Designing a nanobody against the putative hydrolase OB0413

A lysine surrounded by binder tyrosines marks this largely helical site on the target, the putative metal-dependent hydrolase OB0413 from Oceanobacillus iheyensis. All structures and binding outcomes here are computed, not measured.

Target sequence: MDVRFPIGKLQVPEKVTIEDIHEWLKQIETYTNRLGETVNSLNDEELSKTYREGSWDIRQLVHHIADSQLNMYQRLKLALTDESPTVPAFDQEKWAIQPDTNLPVETSIKMLEGINERIVSLGYRLTEEQLDQSFVHQINGEISVASKVAKLAWHEEHHLAHIKIALSNNSGS

Starting nanobody: QLQLQESGPGLVKPSETLSLTCTVSGGSISSGSYYWGWIRQPPGKGLEWIGYIYTRGSTYYNPSLENRVTISVDTSKNQFSLKLSSVTAADTAVYYCAREGYSFKRGYSFDYRGQGTLVTVSS

The two are predicted to dock like this:
């Protein structure tokens, strides 16, 4: 088993349906509470556990989930409001070591509550035309609104799986 | 421990509205981790999802029933309800209330349901 991808890599159907979108939104809708139930009672020792040698610890993972949802939510709205916007890359390794990542995980849970509620509200109001809107990447082709919704759901679940691995065993075993 | 209990009339006349209530004990319906919903099993047939509701707003209905179904929540009573309008004999079934949760291993599945209540649609 590859602990780097405990739920597999993101797979987006070539034709995304409204039902696919709704399934991903359901994952997002309950996620913040499921994450909070997993991490809000953890002490500092538990938050320092890792899912593999050299990986981020649980505290870093929670803050990374919030940072990533925020960035991807902004990209979703840019895709819907602009024509072919260029979005900046962000260096997630450097983000994960900024001083604000030492804050309690509750701060990122609070961020996620607002961000995910807005993603869900926006997502259920997407039209079929909007799902097929895309931006042309110079090398990698189009990135559609539909695939961004899929990634929003998958990325959160991907890292919740990492957190559960870190909690369920000794990280260096 | 979480328990779900259906209540409501067991006999409904054709063209009227079937109305059931699920009372939840041992847990909170206001939990943001779960959906709450209804399934049914007509005689000799498999289980059929009717729909479910997220306490803070979203409802999800089986497309075959969506024009006739309403699911609502009353957090002050820790209850949720089903109304199915314009019933016919085809709506005769055992009705269960249920909680639906998500895990990456199993996807969406119910993990608790009531004992079920038979509703017969008959003159």
């Amino acid at each position: 088993m590859d602990v780097r991808f405990p739920i597999g890599k993101l797979q987006v159907p070539e034709k995304v349906t409204i039902e696919d979108i709704h399934e991903w939104l359901k994952q997002i809708e309950t996620y913040t509470n499921r994450l909070g139930e997993t991490v809000n009672s953890l002490n500092d020792e538990e938050l320092s556990k890792t899912y593999r040698e050299g990986s981020w610890d649980i505290r870093q993972l929670v803050h990374h989930i919030a940072d990533s949802q925020l960035n991807m939510y902004q990209r979703l709205k840019l895709a819907l409001t602009d024509e072919s916007p260029t979005v900046p890359a962000f260096d997630q390794e450097k983000w994960a070591i900024q001083p604000d990542t030492n804050l309690p995980v509750e701060t990122s849970i609070k961020m996620l509550e607002g961000i995910n509620e807005r993603i869900v509200s926006l997502g259920y109001r997407l039209t079929e035309e909007q799902l097929d809107q895309s931006f042309v990447h110079q090398i990698n082709g189009e990135i559609s609104v539909a695939s961004k919704v899929a990634k929003l759901a998958w990325h959160e679940e991907h890292h919740l799986a990492h957190i559960k691995i870190a909690l369920s065993n000794n990280s260096g075993s | 421990q979480l328990q779900l209990q259906e209540s409501g009339p067991g006999l409904v006349k054709p063209s009227e509205t079937l109305s059931l209530t699920c009372t939840v004990s041992g847990g909170s319906i206001s939990s943001g981790s779960y959906y709450w919903g209804w399934i049914r099993q007509p005689p000799g047939k498999g289980l059929e999802w009717i729909g479910y509701i997220y306490t803070r707003g979203s409802t999800y209905y089986n497309p075959s029933l969506e024009n006739r179904v309403t699911i609502s929540v009353d957090t002050s009573k820790n209850q949720f309800s089903l109304k199915l309008s314009s019933v016919t004999a085809a709506d005769t079934a055992v009705y269960y209330c249920a909680r639906e949760g998500y895990s990456f291993k199993r996807g969406y599945s119910f993990d608790y349901r009531g004992q079920g209540t038979l509703v017969t649609v008959s003159s």

Numbering is sequential along each chain, not by an antibody scheme. The lysine is target Lys26, and the binder's Tyr35, Tyr52, Tyr60 and Tyr108 initially lie against it. Each mutant is built from, and compared with, the parent sequence, meaning the best binder so far.

1. Q: I need a binder at least as good as the parent sequence. Does histidine in place of Ser31, with asparagine in place of Tyr54, clear that bar? A: No, it is predicted to fall far short. Ser31 only grazes target Glu37, whereas Tyr54 in CDR2 rests on target Glu29 and Thr30 and hydrogen-bonds to the former's backbone. Losing that ring may be costly, but the mutant cannot be placed reliably.

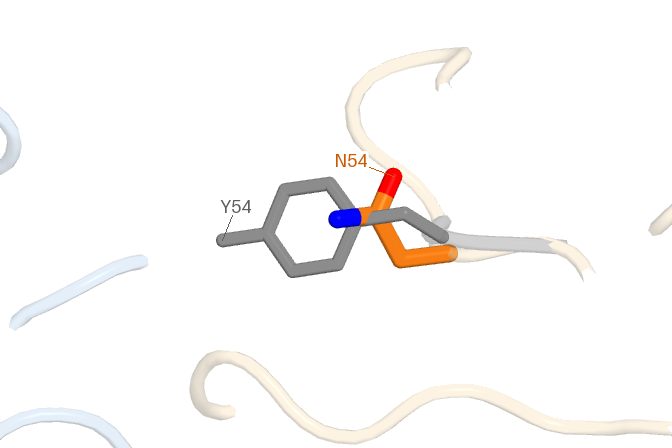
Asparagine (orange) in place of Tyr54 (gray), with the old binder laid onto the new pose and no target residue (blue elsewhere) near enough to draw. Only one of the repeated predictions is pictured each time, with dashes for its possible hydrogen bonds; the discussion ignores those that don't recur across predictions.

2. Q: Is my colleague right that arginine in place of Ser58, with glutamate in place of Tyr108, weakens binding? A: Yes, the prediction agrees. In the parent sequence, Ser58 hydrogen-bonds to target Glu29, while Tyr108 in CDR3 lies along target Lys26 and Gln27 and bonds to their backbone. Charged replacements might disrupt either contact, though no dependable structure emerges.

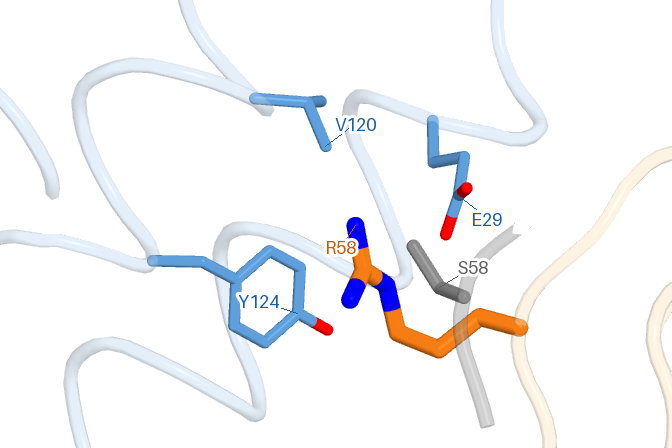
Arginine in place of Ser58, with target Glu29, Val120 and Tyr124.

3. Q: Does histidine in place of Tyr52, with proline in place of Lys105, make a better or a worse binder? A: A better one, by prediction, and it becomes the parent sequence. Tyr52 in CDR2 presses against target Lys26 and hydrogen-bonds to it, while the smaller histidine merely brushes it. Position 105 in CDR3 has no lasting contact either way. Contacts are also lost elsewhere, leaving the gain unexplained.

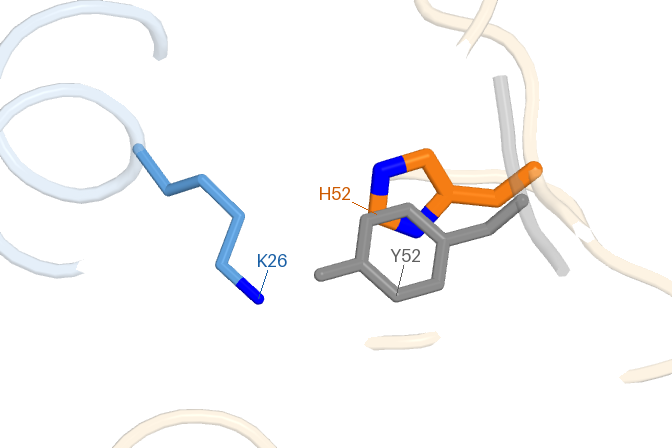
Histidine in place of Tyr52, with target Lys26.

4. Q: Is binding lost with threonine in place of Ser31, serine in place of Gly37 and tyrosine in place of Thr55? A: No, predicted binding is preserved, and the parent sequence stays. Ser31 in CDR1 now hydrogen-bonds to target Glu37, which threonine hardly reaches, and the other two positions stay off the target. Binder Tyr108 gains contact with target Glu23, perhaps offsetting packing lost by binder Tyr54 and Tyr102.

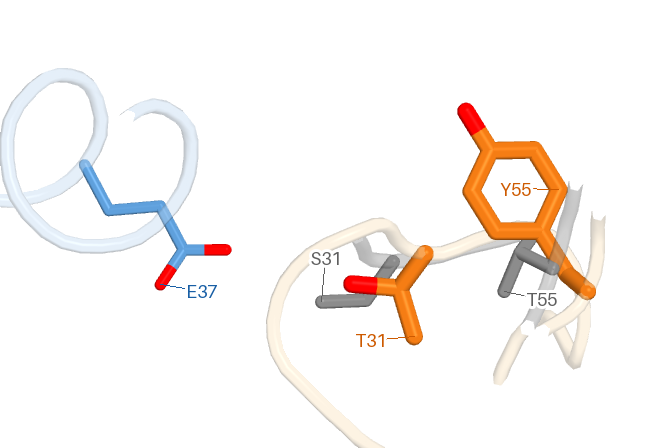
Threonine in place of Ser31 and tyrosine in place of Thr55, with target Glu37.

5. Q: Can a mutant with tyrosine in place of Phe104 and lysine in place of Pro105 out-bind the parent sequence? A: No, it is predicted to fall short. Either ring at 104 rests on target Ile7, and position 105 remains unengaged. Binder Tyr102 and Tyr108 lose hydrogen bonds to target Gln27 and Thr30, respectively, which may outweigh Tyr108's new bond to the Gln27 backbone.

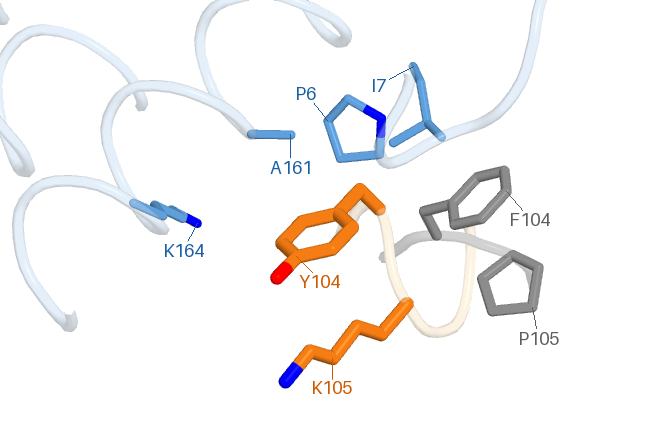
Tyrosine in place of Phe104 and lysine in place of Pro105, with target Pro6, Ile7, Ala161 and Lys164.

6. Q: Does a mutant with tyrosine in place of Thr55 and lysine in place of Pro105 at least match the parent sequence? A: Yes, it slightly surpasses it in predicted binding, and both replacements are kept. Neither position holds the target before or after, and binder Tyr108 stops leaning on target Gln27, so the contacts do not explain this small gain.

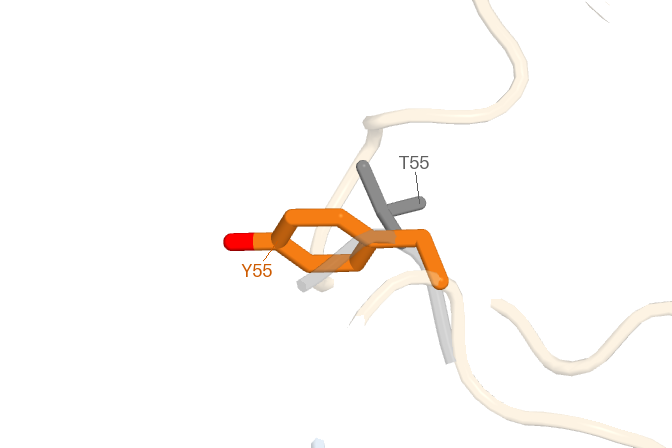
Tyrosine in place of Thr55, with no target residue close enough to draw.

7. Q: Is it true that aspartate in place of Ser103, with proline in place of Lys105, gives a poorer binder? A: Yes, computed binding is weaker. Neither original CDR3 residue engages the target, nor does the proline. Aspartate only skims target Lys164, forming no steady salt bridge despite the opposite charge. The cause of the decline is unclear.

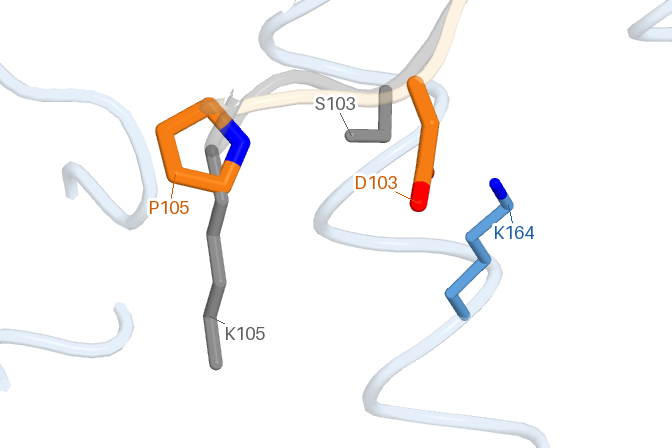
Aspartate in place of Ser103 and proline in place of Lys105, with target Lys164.

8. Q: Would you judge the binder better or worse with proline in place of Lys105 and serine in place of Arg106? A: Probably worse, as modelled. Neither position contacts the target steadily in either design. However, binder Arg56 loses a salt bridge to target Glu117, and binder Tyr35 its hydrogen bond to the target's Lys26 backbone, suggesting an indirect effect.

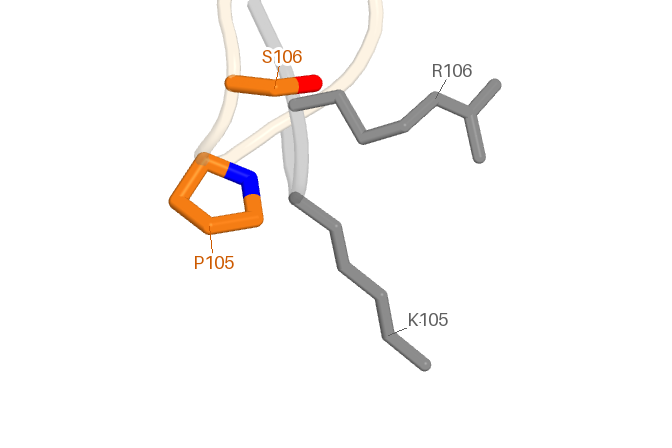
Proline in place of Lys105 and serine in place of Arg106, with no target residue in drawing range.

9. Q: Is binding lost with lysine in place of Ser64 and proline in place of Lys105? A: Yes, predicted binding probably declines. Framework position 64, like 105, is unengaged before and after. Binder Tyr54 even gains a hydrogen bond to target Asn33, so the contacts offer no reason.

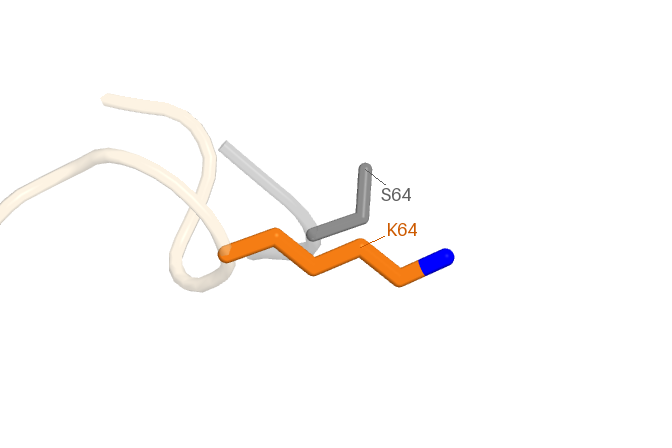
Lysine in place of Ser64, with no target residue near enough to show.

10. Q: Can a mutant with tryptophan in place of Arg56, proline in place of Lys105 and serine in place of Tyr112 out-bind the parent sequence? A: No, the prediction is a tie, so nothing is kept. Position 56 in CDR2 trades its salt bridge with target Glu117 for packing against that residue, while 105 and 112 stay clear. New hydrogen bonds elsewhere, to target Asn33 and Glu29, may compensate for the lost charge pair.

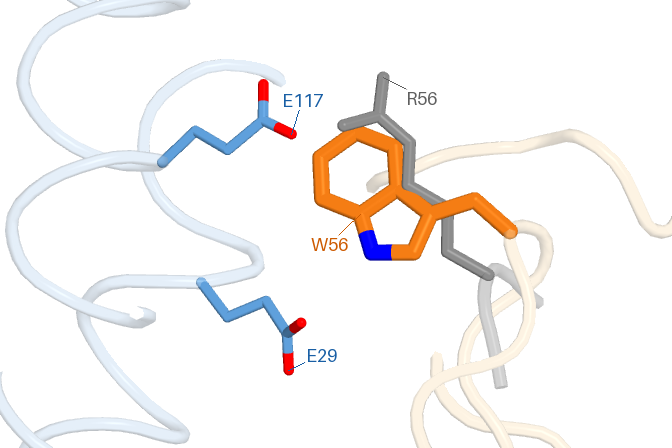
Tryptophan in place of Arg56, with target Glu29 and Glu117.

11. Q: I need to equal the parent sequence at least. Does proline in place of Lys105, with tryptophan in place of Tyr108, clear that bar? A: Yes, it is predicted to surpass it, and both replacements carry forward. Tyr108 lies on target Lys26, hydrogen-bonding to its backbone and to target Thr30. Tryptophan gives up those bonds but spreads over target Lys26, Gln27 and Thr30, while position 105 stays unengaged. The broader ring plausibly covers this helix better, although neither replacement is tested alone.

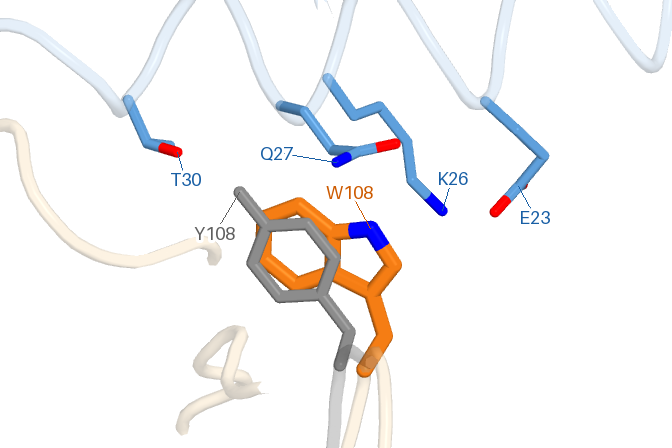
Tryptophan in place of Tyr108, with target Glu23, Lys26, Gln27 and Thr30.

12. Q: My colleague expects poorer binding with lysine in place of Arg56 and tryptophan in place of Phe104. Do you agree? A: No, modelled binding is comparable, and the parent sequence stands. Lysine keeps the positive charge and the salt bridge to target Glu117, and tryptophan, like phenylalanine, sits on the target's hydrophobic Ile7.

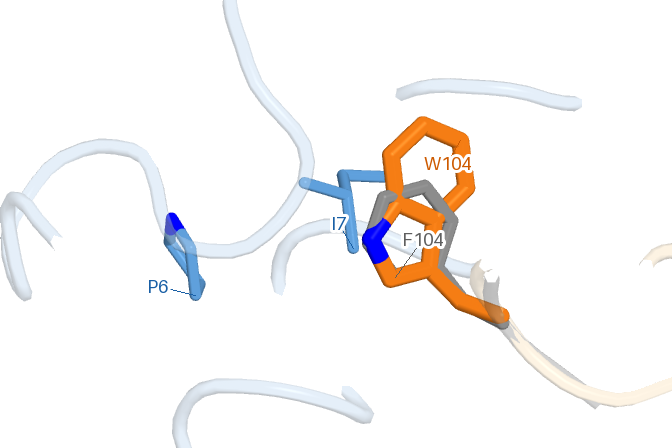
Tryptophan in place of Phe104, with target Pro6 and Ile7.

13. Q: Could you assess whether leucine in place of Ser103 makes a better or a worse binder? A: A worse one, by prediction. Neither side chain keeps contact with the target. Possibly a small residue better suits the CDR3 shape that positions the binder's neighbouring Tyr102 and Phe104.

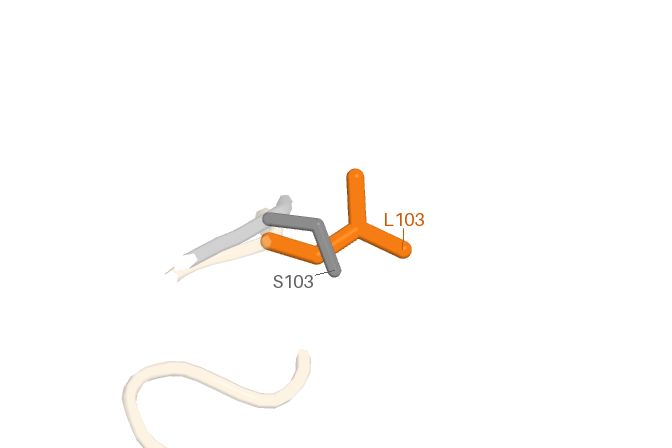
Leucine in place of Ser103, with no target residue close enough to appear.

14. Q: Is binding lost with tyrosine in place of Arg56 and serine in place of Tyr112? A: No, it is predicted to hold, and the parent sequence is unchanged. At 56, a hydrogen bond to target Glu29 replaces the salt bridge to target Glu117, perhaps an even trade. Position 112 remains outside the interface.

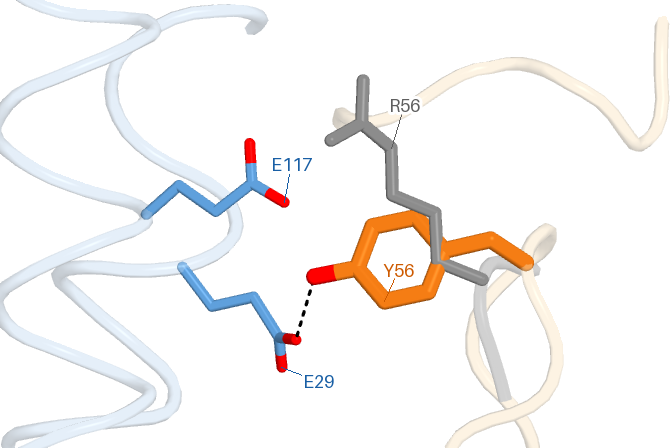
Tyrosine in place of Arg56, with target Glu29 and Glu117.

The best design is mutant 11, which differs from the start by His52, Tyr55, Pro105 and Trp108. It is predicted to bind far better than the starting nanobody, with moderate confidence in its modelled interface.

Final sequence: QLQLQESGPGLVKPSETLSLTCTVSGGSISSGSYYWGWIRQPPGKGLEWIGHIYYRGSTYYNPSLENRVTISVDTSKNQFSLKLSSVTAADTAVYYCAREGYSFPRGWSFDYRGQGTLVTVSS

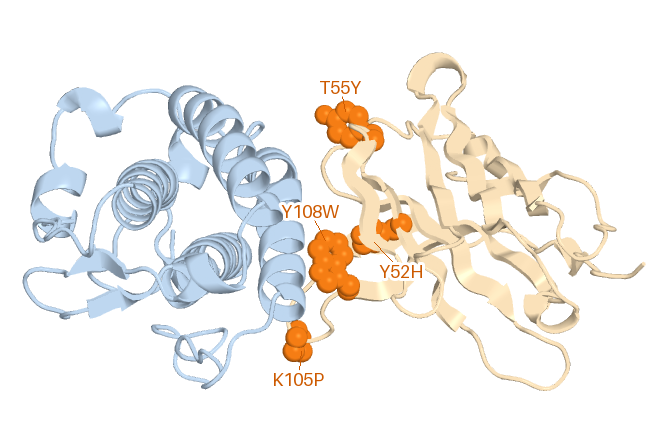
The final complex, with the target pale blue, the binder pale orange and side chains that differ from the start as orange spheres.

The predictions favor aromatic cover for the target helix bearing Lys26, Gln27, Glu29 and Thr30, supplied by binder Tyr35, His52, Tyr54, Tyr102 and Trp108. Hydroxyl groups suit the acidic surface: binder Tyr35 and Ser58 bond to target Glu29, and binder Ser33 to target Glu37. At binder position 104, phenylalanine or tryptophan serves against target Ile7. Binder position 56 can pair a positive charge with target Glu117, but also tolerates aromatic rings.

The predictions argue against leucine at binder position 103, where serine fares best. Evidence from combined replacements is less certain, but also discourages asparagine at 54, arginine at 58, aspartate at 103, tyrosine at 104 and glutamate at 108.